Side-chain changes in a nanobody modelled against a COX assembly mitochondrial protein

The target was a COX assembly mitochondrial protein from Eurotiomycetes, and the sequence used may represent one domain of it. The site was a largely helical surface on which aromatic and aliphatic side chains lay among polar and charged ones. All structures and binding effects described here were computed, and none of the binders was made or assayed.

Target sequence: MTTTNPRYNLRNPLPLSAAQEAEVKQLYYKRVRAYCAPEIKAFAECAVNRTVTATWVCRAQRLAMNSCMIEHAKPEEEDRAREEWFASHEERRRAKLEEQERVEKRREEVIRMMREDEQRKSEAKAKAAGKSS

Starting nanobody (VHH, 114 residues): QVQLVESGGGLVQAGGSLRLSCAASGSFFFFLHMGWYRQAPGKQRELVAAIDPGGRADYADSVKGRFTLSRDNAKNTVYLQMNSLKPEDTAVYYCNVDGSREYWGQGTQVTVSS

Predicted starting complex, target first:
């Protein structure tokens, strides 16, 4: 198989920038929060009408939410988030390259048309000068 | 399992300040509501302050306006800044994740003298 997947290699991972690591962390948070959406919603609903006492009054909901998040905040989920990041990153990179390619081809076409037009004008001027002489 | 290490306690005169730190292990710190509790001699353990993952904190009435709870998710650390300390604030202070019923380590002693 000549097609390797160099986008990610769990044994020898490519270095990521701090900004890229932050993006991976956000995907990781999103994945964990998705498992615990009912508990997060229950806490949010309890807290939305409470400014000072939410911490004490909504403690049961907060404990349930924290317990759910601890249960699902595992290294395997971070690995999956990293995989998701790499997959979407390649799609964004490819789309950006395709857009750049379209823009460059358009620029080259415009330049060619401009050069052809200038050449026609220069030839017409030369012919007119020769006739007037 | 969450592992927490409290530090920063000590002896201070009334009106003084201390900053407590709670360093958390593991990458899941960012998802957690964190709390500080205290237990004075002869009293029940009480919740003093709690902070959500986004940094919003709530406080017990007895410390509101004097204590500030913050978190640094890059360092997996929660800080309790205690200002205008009173002898009544004397207690052992414990950091806890509000989903962990069994973690009550040694805590950090805060003693406020008159």

Residues were numbered sequentially along each chain, without an antibody numbering scheme. Every change was made in the binder's antigen-binding loops (CDR1, CDR2 and CDR3). Each variant was built from, and compared with, the best design up to that point, called the working design. Initially this was the starting nanobody, which could not be placed on the target with confidence.

(1) The first variant changed serine 27 to valine and leucine 32 to methionine in CDR1, and tyrosine 59 to arginine in CDR2. None of the old residues had assignable contacts. The modelled interaction got weaker, and the changes were dropped. The variant also lacked a reliable placement, so the loss had no structural explanation.

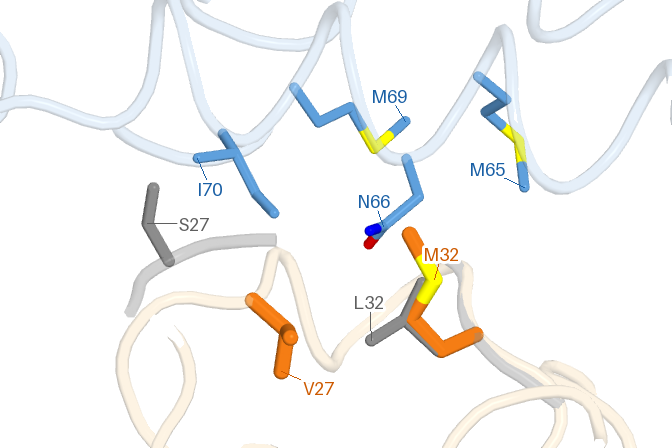
Binder changes leucine 32 to methionine and serine 27 to valine, with the old binder overlaid on the new pose, old side chains in gray, new ones in orange and target Met65, Asn66, Met69 and Ile70 in blue. Each close-up shows one of several predicted models, with close polar atoms joined by dashes; the text counts only contacts that most of the models share.

(2) One change was made in each loop: histidine 33 to threonine (CDR1), aspartate 58 to tyrosine (CDR2) and aspartate 98 to phenylalanine (CDR3). The partners of the old residues were unknown. A predicted loss followed. Two negative charges had given way to aromatic rings, but the binding mode remained uncertain and no single change could be blamed.

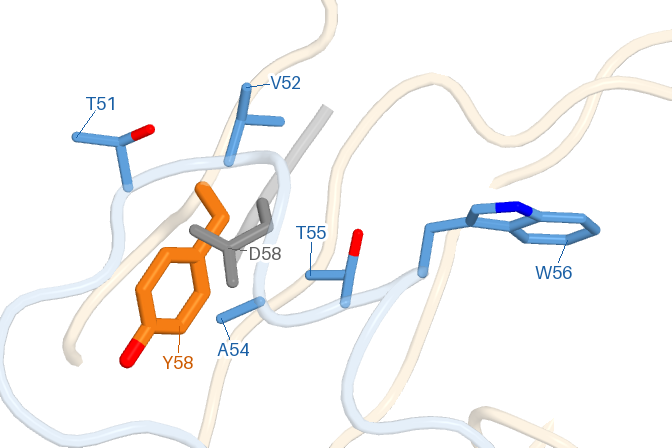
Binder aspartate 58 to tyrosine, with target Thr51, Val52, Ala54, Thr55 and Trp56.

(3) Phenylalanine 30 to aspartate (CDR1) was combined with tyrosine 59 to leucine (CDR2) and glycine 99 to phenylalanine (CDR3), again at positions without defined contacts. This too weakened the modelled interaction and was discarded. Replacing glycine restricts a loop's backbone, which might have mattered, although no dependable pose was available to show it.

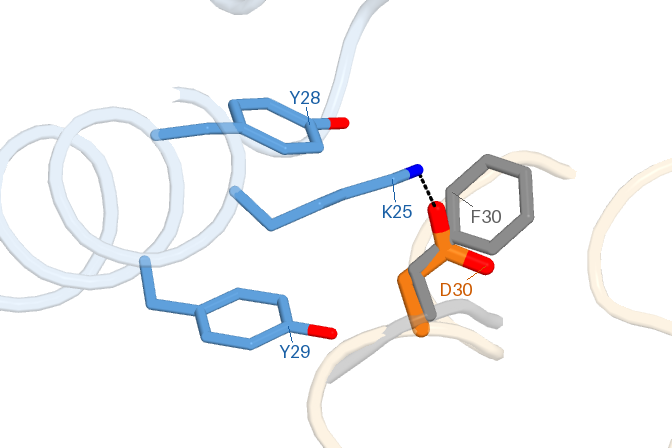
Binder phenylalanine 30 to aspartate, with the old binder overlaid on the new pose, beside target Lys25, Tyr28 and Tyr29.

(4) This variant changed serine 27 to proline (CDR1) and glycine 99 to alanine (CDR3), neither of which had a known partner. Predicted binding was essentially unchanged, and the starting nanobody remained the working design. Both changes would be expected to stiffen their loops, yet the placement stayed unresolved.

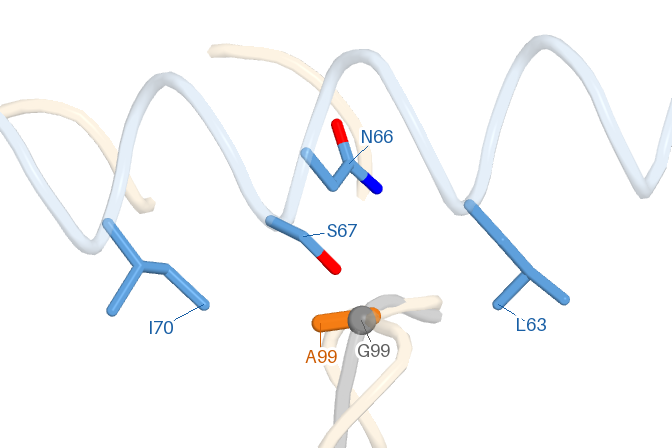
Binder glycine 99 to alanine, with target Leu63, Asn66, Ser67 and Ile70.

(5) Histidine 33 to leucine (CDR1) was paired with aspartate 58 to threonine and tyrosine 59 to tryptophan (CDR2). What the old residues touched was undetermined. The set gave a predicted loss, with no trustworthy pose, and was not kept. Every variant that replaced binder Tyr59 had fared worse, though always with other changes present.

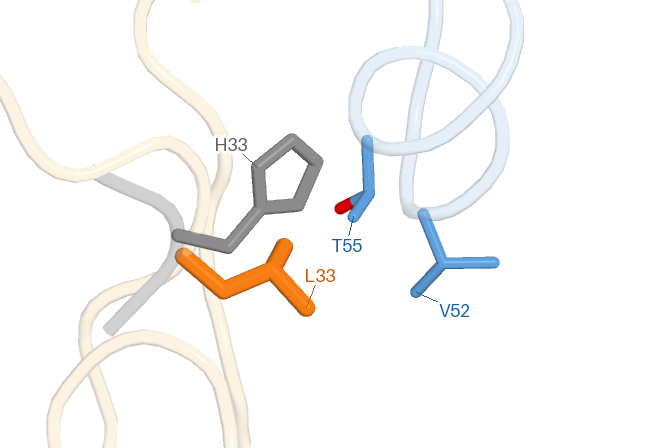
Binder histidine 33 to leucine, with the old binder overlaid on the new pose, beside target Val52 and Thr55.

(6) Within CDR1, where contacts were still unassigned, the changes were phenylalanine 31 to glutamine and histidine 33 to leucine. The modelled interaction was weaker than that of the working design, which was retained. The pair removed two rings and made position 31 polar, but uncertain docking left the cause open.

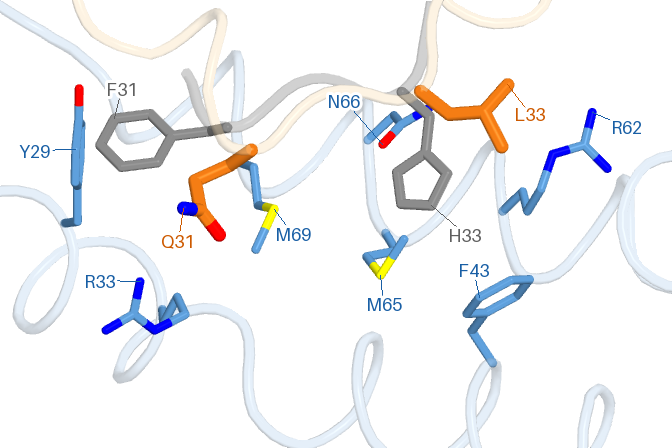
Binder phenylalanine 31 to glutamine and histidine 33 to leucine, with target Tyr29, Arg33, Phe43, Arg62, Met65, Asn66 and Met69.

(7) Phenylalanine 28 to aspartate and phenylalanine 30 to tyrosine (CDR1) accompanied glycine 99 to phenylalanine (CDR3). The old residues had no established partners. The result was a predicted loss, and the variant was set aside. It had made CDR1 more polar and CDR3 bulkier, without yielding a convincing complex from which to judge either effect.

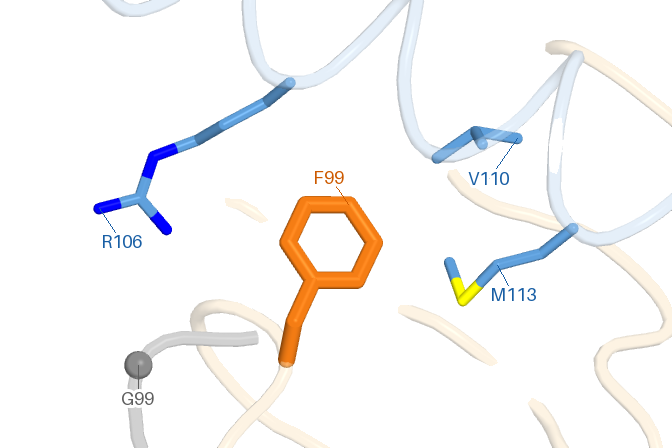
Binder glycine 99 to phenylalanine, with the old binder overlaid on the new pose, beside target Arg106, Val110 and Met113.

(8) Two adjacent CDR1 residues with unknown contacts were replaced, leucine 32 to tyrosine and histidine 33 to asparagine. The modelled interaction weakened, so neither change was carried forward. The position of the nanobody was again too uncertain to suggest a reason.

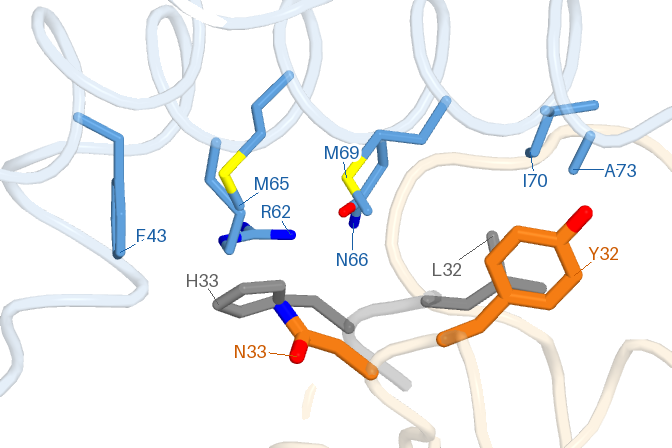
Binder histidine 33 to asparagine and leucine 32 to tyrosine, with target Phe43, Arg62, Met65, Asn66, Met69, Ile70 and Ala73.

(9) Phenylalanine 31 to methionine was made alone, at a CDR1 position whose contacts had been undefined. It produced a predicted gain and became the working design. The nanobody now had a credible pose, with its Met31 lying against target Tyr29 and Met69. A flexible nonpolar chain probably fitted this hydrophobic patch more easily than a rigid ring. The loss in variant 6, which had polar glutamine here, was compatible with that reading but did not establish it.

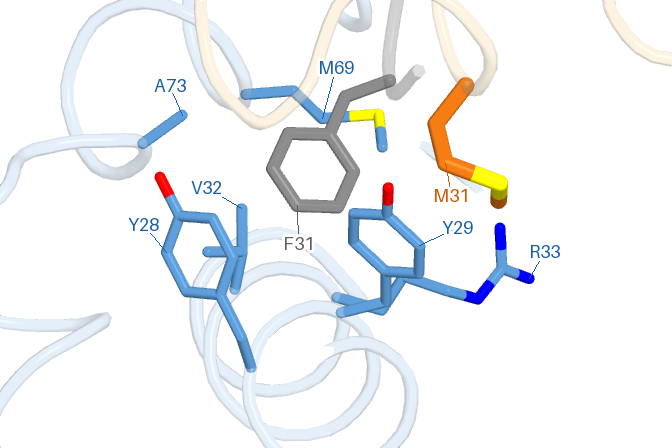
Binder phenylalanine 31 to methionine, with target Tyr28, Tyr29, Val32, Arg33, Met69 and Ala73.

(10) The next changes were phenylalanine 28 to isoleucine and phenylalanine 30 to glycine, both in CDR1. Binder Phe28 had rested against target Tyr28 and Ala73, and binder Phe30 against target Lys25 and Tyr29. The modelled interaction got stronger, and both changes were kept. Binder Ile28 contacted target Val32 and Ala73, while the backbone of binder Gly30 formed a hydrogen bond to target Tyr29. Shedding two bulky rings may have let the loop settle more closely, although the two contributions could not be separated.

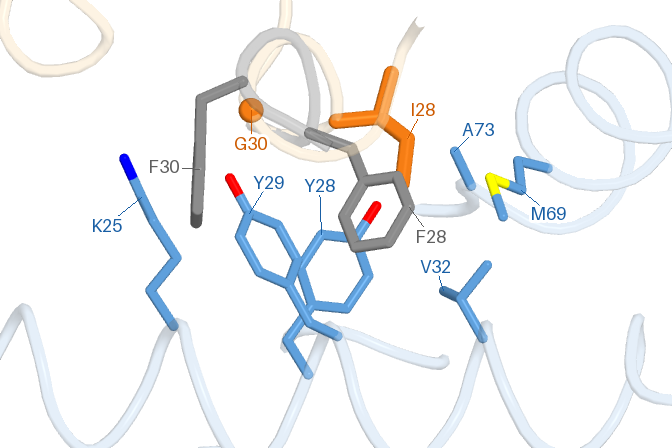
Binder phenylalanine 28 to isoleucine and phenylalanine 30 to glycine, with target Lys25, Tyr28, Tyr29, Val32, Met69 and Ala73.

(11) This variant combined histidine 33 to valine (CDR1), arginine 56 to asparagine (CDR2) and glycine 99 to phenylalanine (CDR3). Binder His33 had packed against target Phe43, Arg62 and Met65, with a backbone hydrogen bond to Asn66. Binder Arg56 had only grazed target Thr51 and Thr55, as binder Gly99 had target Leu63. A predicted loss left the working design in place. Binder Val33 kept target Arg62 and the backbone bond but no longer reached Phe43 or Met65. In the binder's other loops, Asn56 made no consistent contact and Phe99 still only brushed target Leu63. Binder Ser27 gained packing with target Tyr28. The reduced packing at position 33 was a plausible cause of the loss, though not an isolated one.

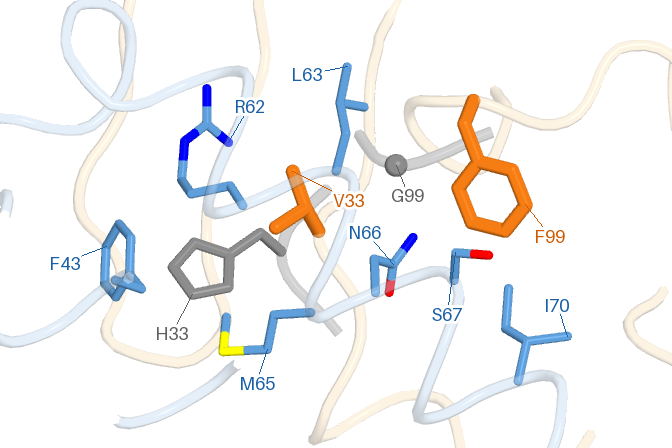
Binder histidine 33 to valine and glycine 99 to phenylalanine, with target Phe43, Arg62, Leu63, Met65, Asn66, Ser67 and Ile70.

(12) Histidine 33 to phenylalanine (CDR1) was made with serine 100 to leucine (CDR3). The histidine had engaged target Phe43, Arg62, Met65 and Asn66, whereas the serine had been marginally in contact with target Leu63. The modelled interaction held about level, and the pair was not adopted. Binder Phe33 reproduced the histidine's contacts, including the backbone bond, suggesting that either ring could fill this space. Binder Leu100 packed against target Asn66 and binder Ile28 reached target Met69, without a net predicted benefit.

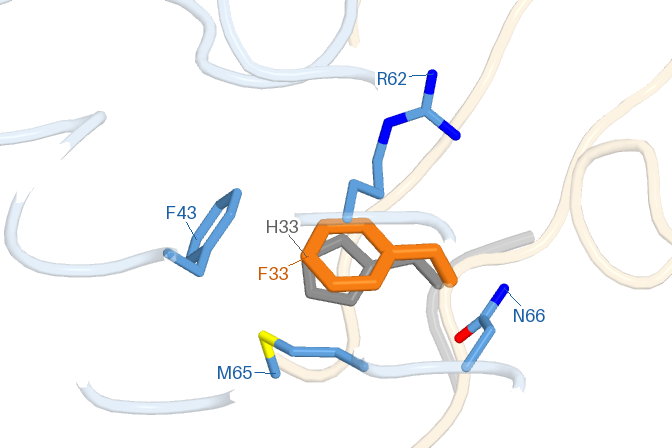
Binder histidine 33 to phenylalanine, with target Phe43, Arg62, Met65 and Asn66.

(13) The changes were serine 27 to arginine (CDR1) and tyrosine 103 to phenylalanine (CDR3). Binder Ser27 had hydrogen-bonded to target Glu78 and, through the backbone, to target Tyr29, while binder Tyr103 had lain against target Ile70. There was neither a predicted gain nor a loss of note, and the working design stood. Binder Arg27 kept the backbone bond and formed a salt bridge with target Glu78, against which it also packed. Binder Ile28 again reached target Met69, but binder Phe103 retained only a light touch on target Ile70. These effects may have cancelled, or the salt bridge may have been worth little more than the hydrogen bond it replaced.

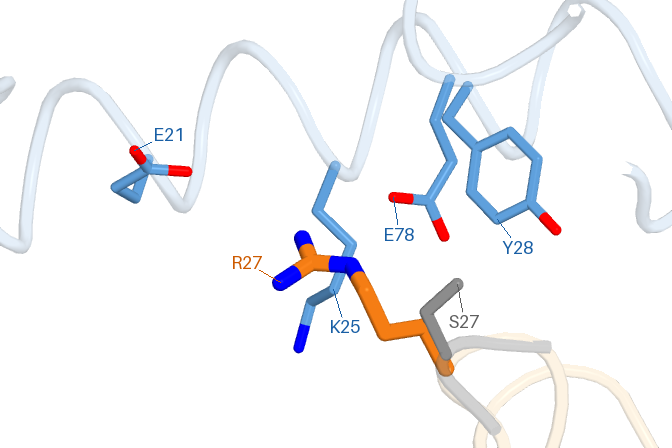
Binder serine 27 to arginine, with target Glu21, Lys25, Tyr28 and Glu78.

(14) Methionine 31 to leucine (CDR1) was joined by histidine 33 to phenylalanine and serine 100 to leucine. In the working design, binder Met31 sat among target Tyr29, Val32, Arg33 and Met69, and the other two residues had the contacts described for variant 12. The modelled interaction strengthened, and all three changes were carried forward. Binder Leu31 and Phe33 kept their predecessors' partners, and binder Leu100 packed against target Ser67. Since this variant differed from variant 12 only at position 31, the leucine there appeared decisive, at least alongside the other two changes. Its contacts did not reveal why, but a branched, less flexible side chain may have filled the patch with less loss of freedom.

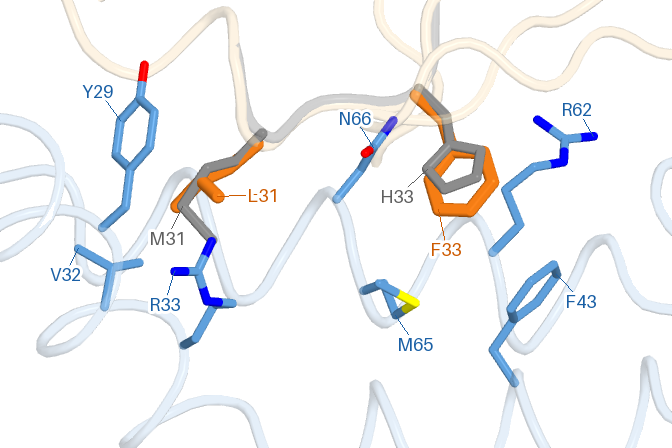
Binder methionine 31 to leucine and histidine 33 to phenylalanine, with target Tyr29, Val32, Arg33, Phe43, Arg62, Met65 and Asn66.

(15) In CDR2, aspartate 52 to serine was combined with aspartate 58 to glycine. Binder Asp52 had made no lasting target contact, while binder Asp58 had packed against and hydrogen-bonded to target Thr55. The outcome was a predicted gain, and both changes entered the working design. Binder Ser52 lightly touched target Thr55, binder Gly58 skimmed target Thr55 and Trp56, and binder Arg56 acquired a backbone hydrogen bond to target Thr55. Small, uncharged residues may have allowed the loop a better approach to this neutral surface, but neither change was tried alone.

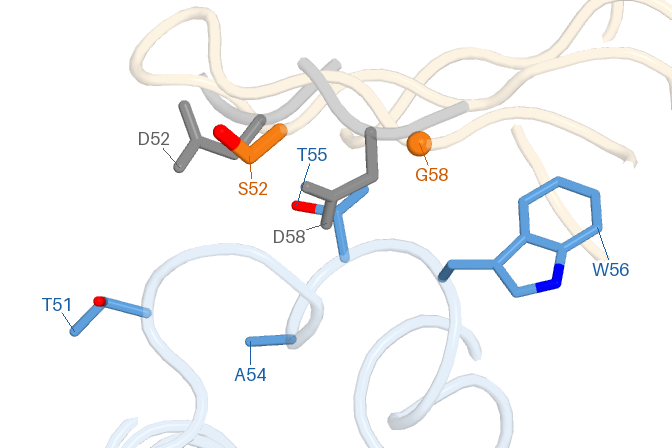
Binder aspartate 58 to glycine and aspartate 52 to serine, with target Thr51, Ala54, Thr55 and Trp56.

Variant 15 was the best design overall. It differed from the start by Ile28, Gly30, Leu31, Phe33, Ser52, Gly58 and Leu100. Its modelled interaction was far stronger than that of the starting nanobody, and its interface was predicted with confidence.

Final sequence: QVQLVESGGGLVQAGGSLRLSCAASGSIFGLLFMGWYRQAPGKQRELVAAISPGGRAGYADSVKGRFTLSRDNAKNTVYLQMNSLKPEDTAVYYCNVDGLREYWGQGTQVTVSS

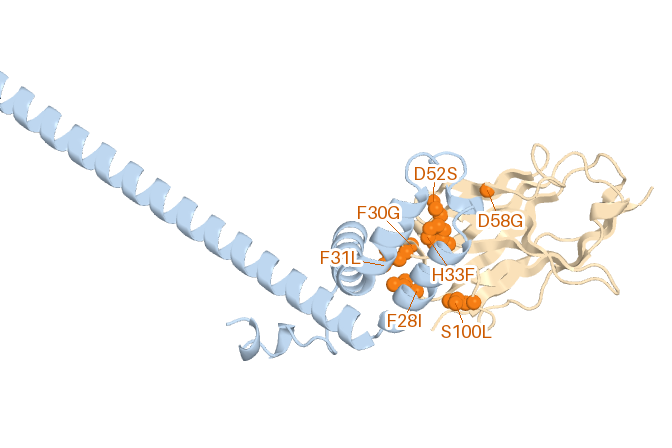
The whole final complex, with the target in pale blue, the binder in pale orange and the side chains that differ from the start as orange spheres.

The predictions favored an interface carried largely by CDR1, with aliphatic residues at binder positions 28 and 31. The binder's Ile28 covered target Tyr28, Val32, Met69 and Ala73, and its Leu31 met target Tyr29, Val32, Arg33 and Met69. Between them, binder Gly30 made a backbone hydrogen bond to target Tyr29, as did binder Ser27, which also bonded to target Glu78. Binder position 33 suited a ring that spanned target Phe43, Arg62 and Met65 while the backbone bonded to Asn66.

Around target Asn66, the models placed nonpolar packing from binder Leu32, Val97 and Leu100, with binder Leu32 and Tyr103 covering target Ile70. Binder Asp98 supplied a salt bridge to target Arg62 and another backbone bond to Asn66. Near target Thr55, small neutral residues at binder positions 52 and 58 were favored as a pair, accompanied by the backbone bond from binder Arg56, while framework Leu47 and Ala60 lay against target Trp56.

The predictions argued against the original run of phenylalanines in CDR1, most directly at position 31. More tentatively, because these changes were only made in combination, they disfavored a non-aromatic residue at binder position 33, phenylalanine at 99 and replacement of binder Tyr59.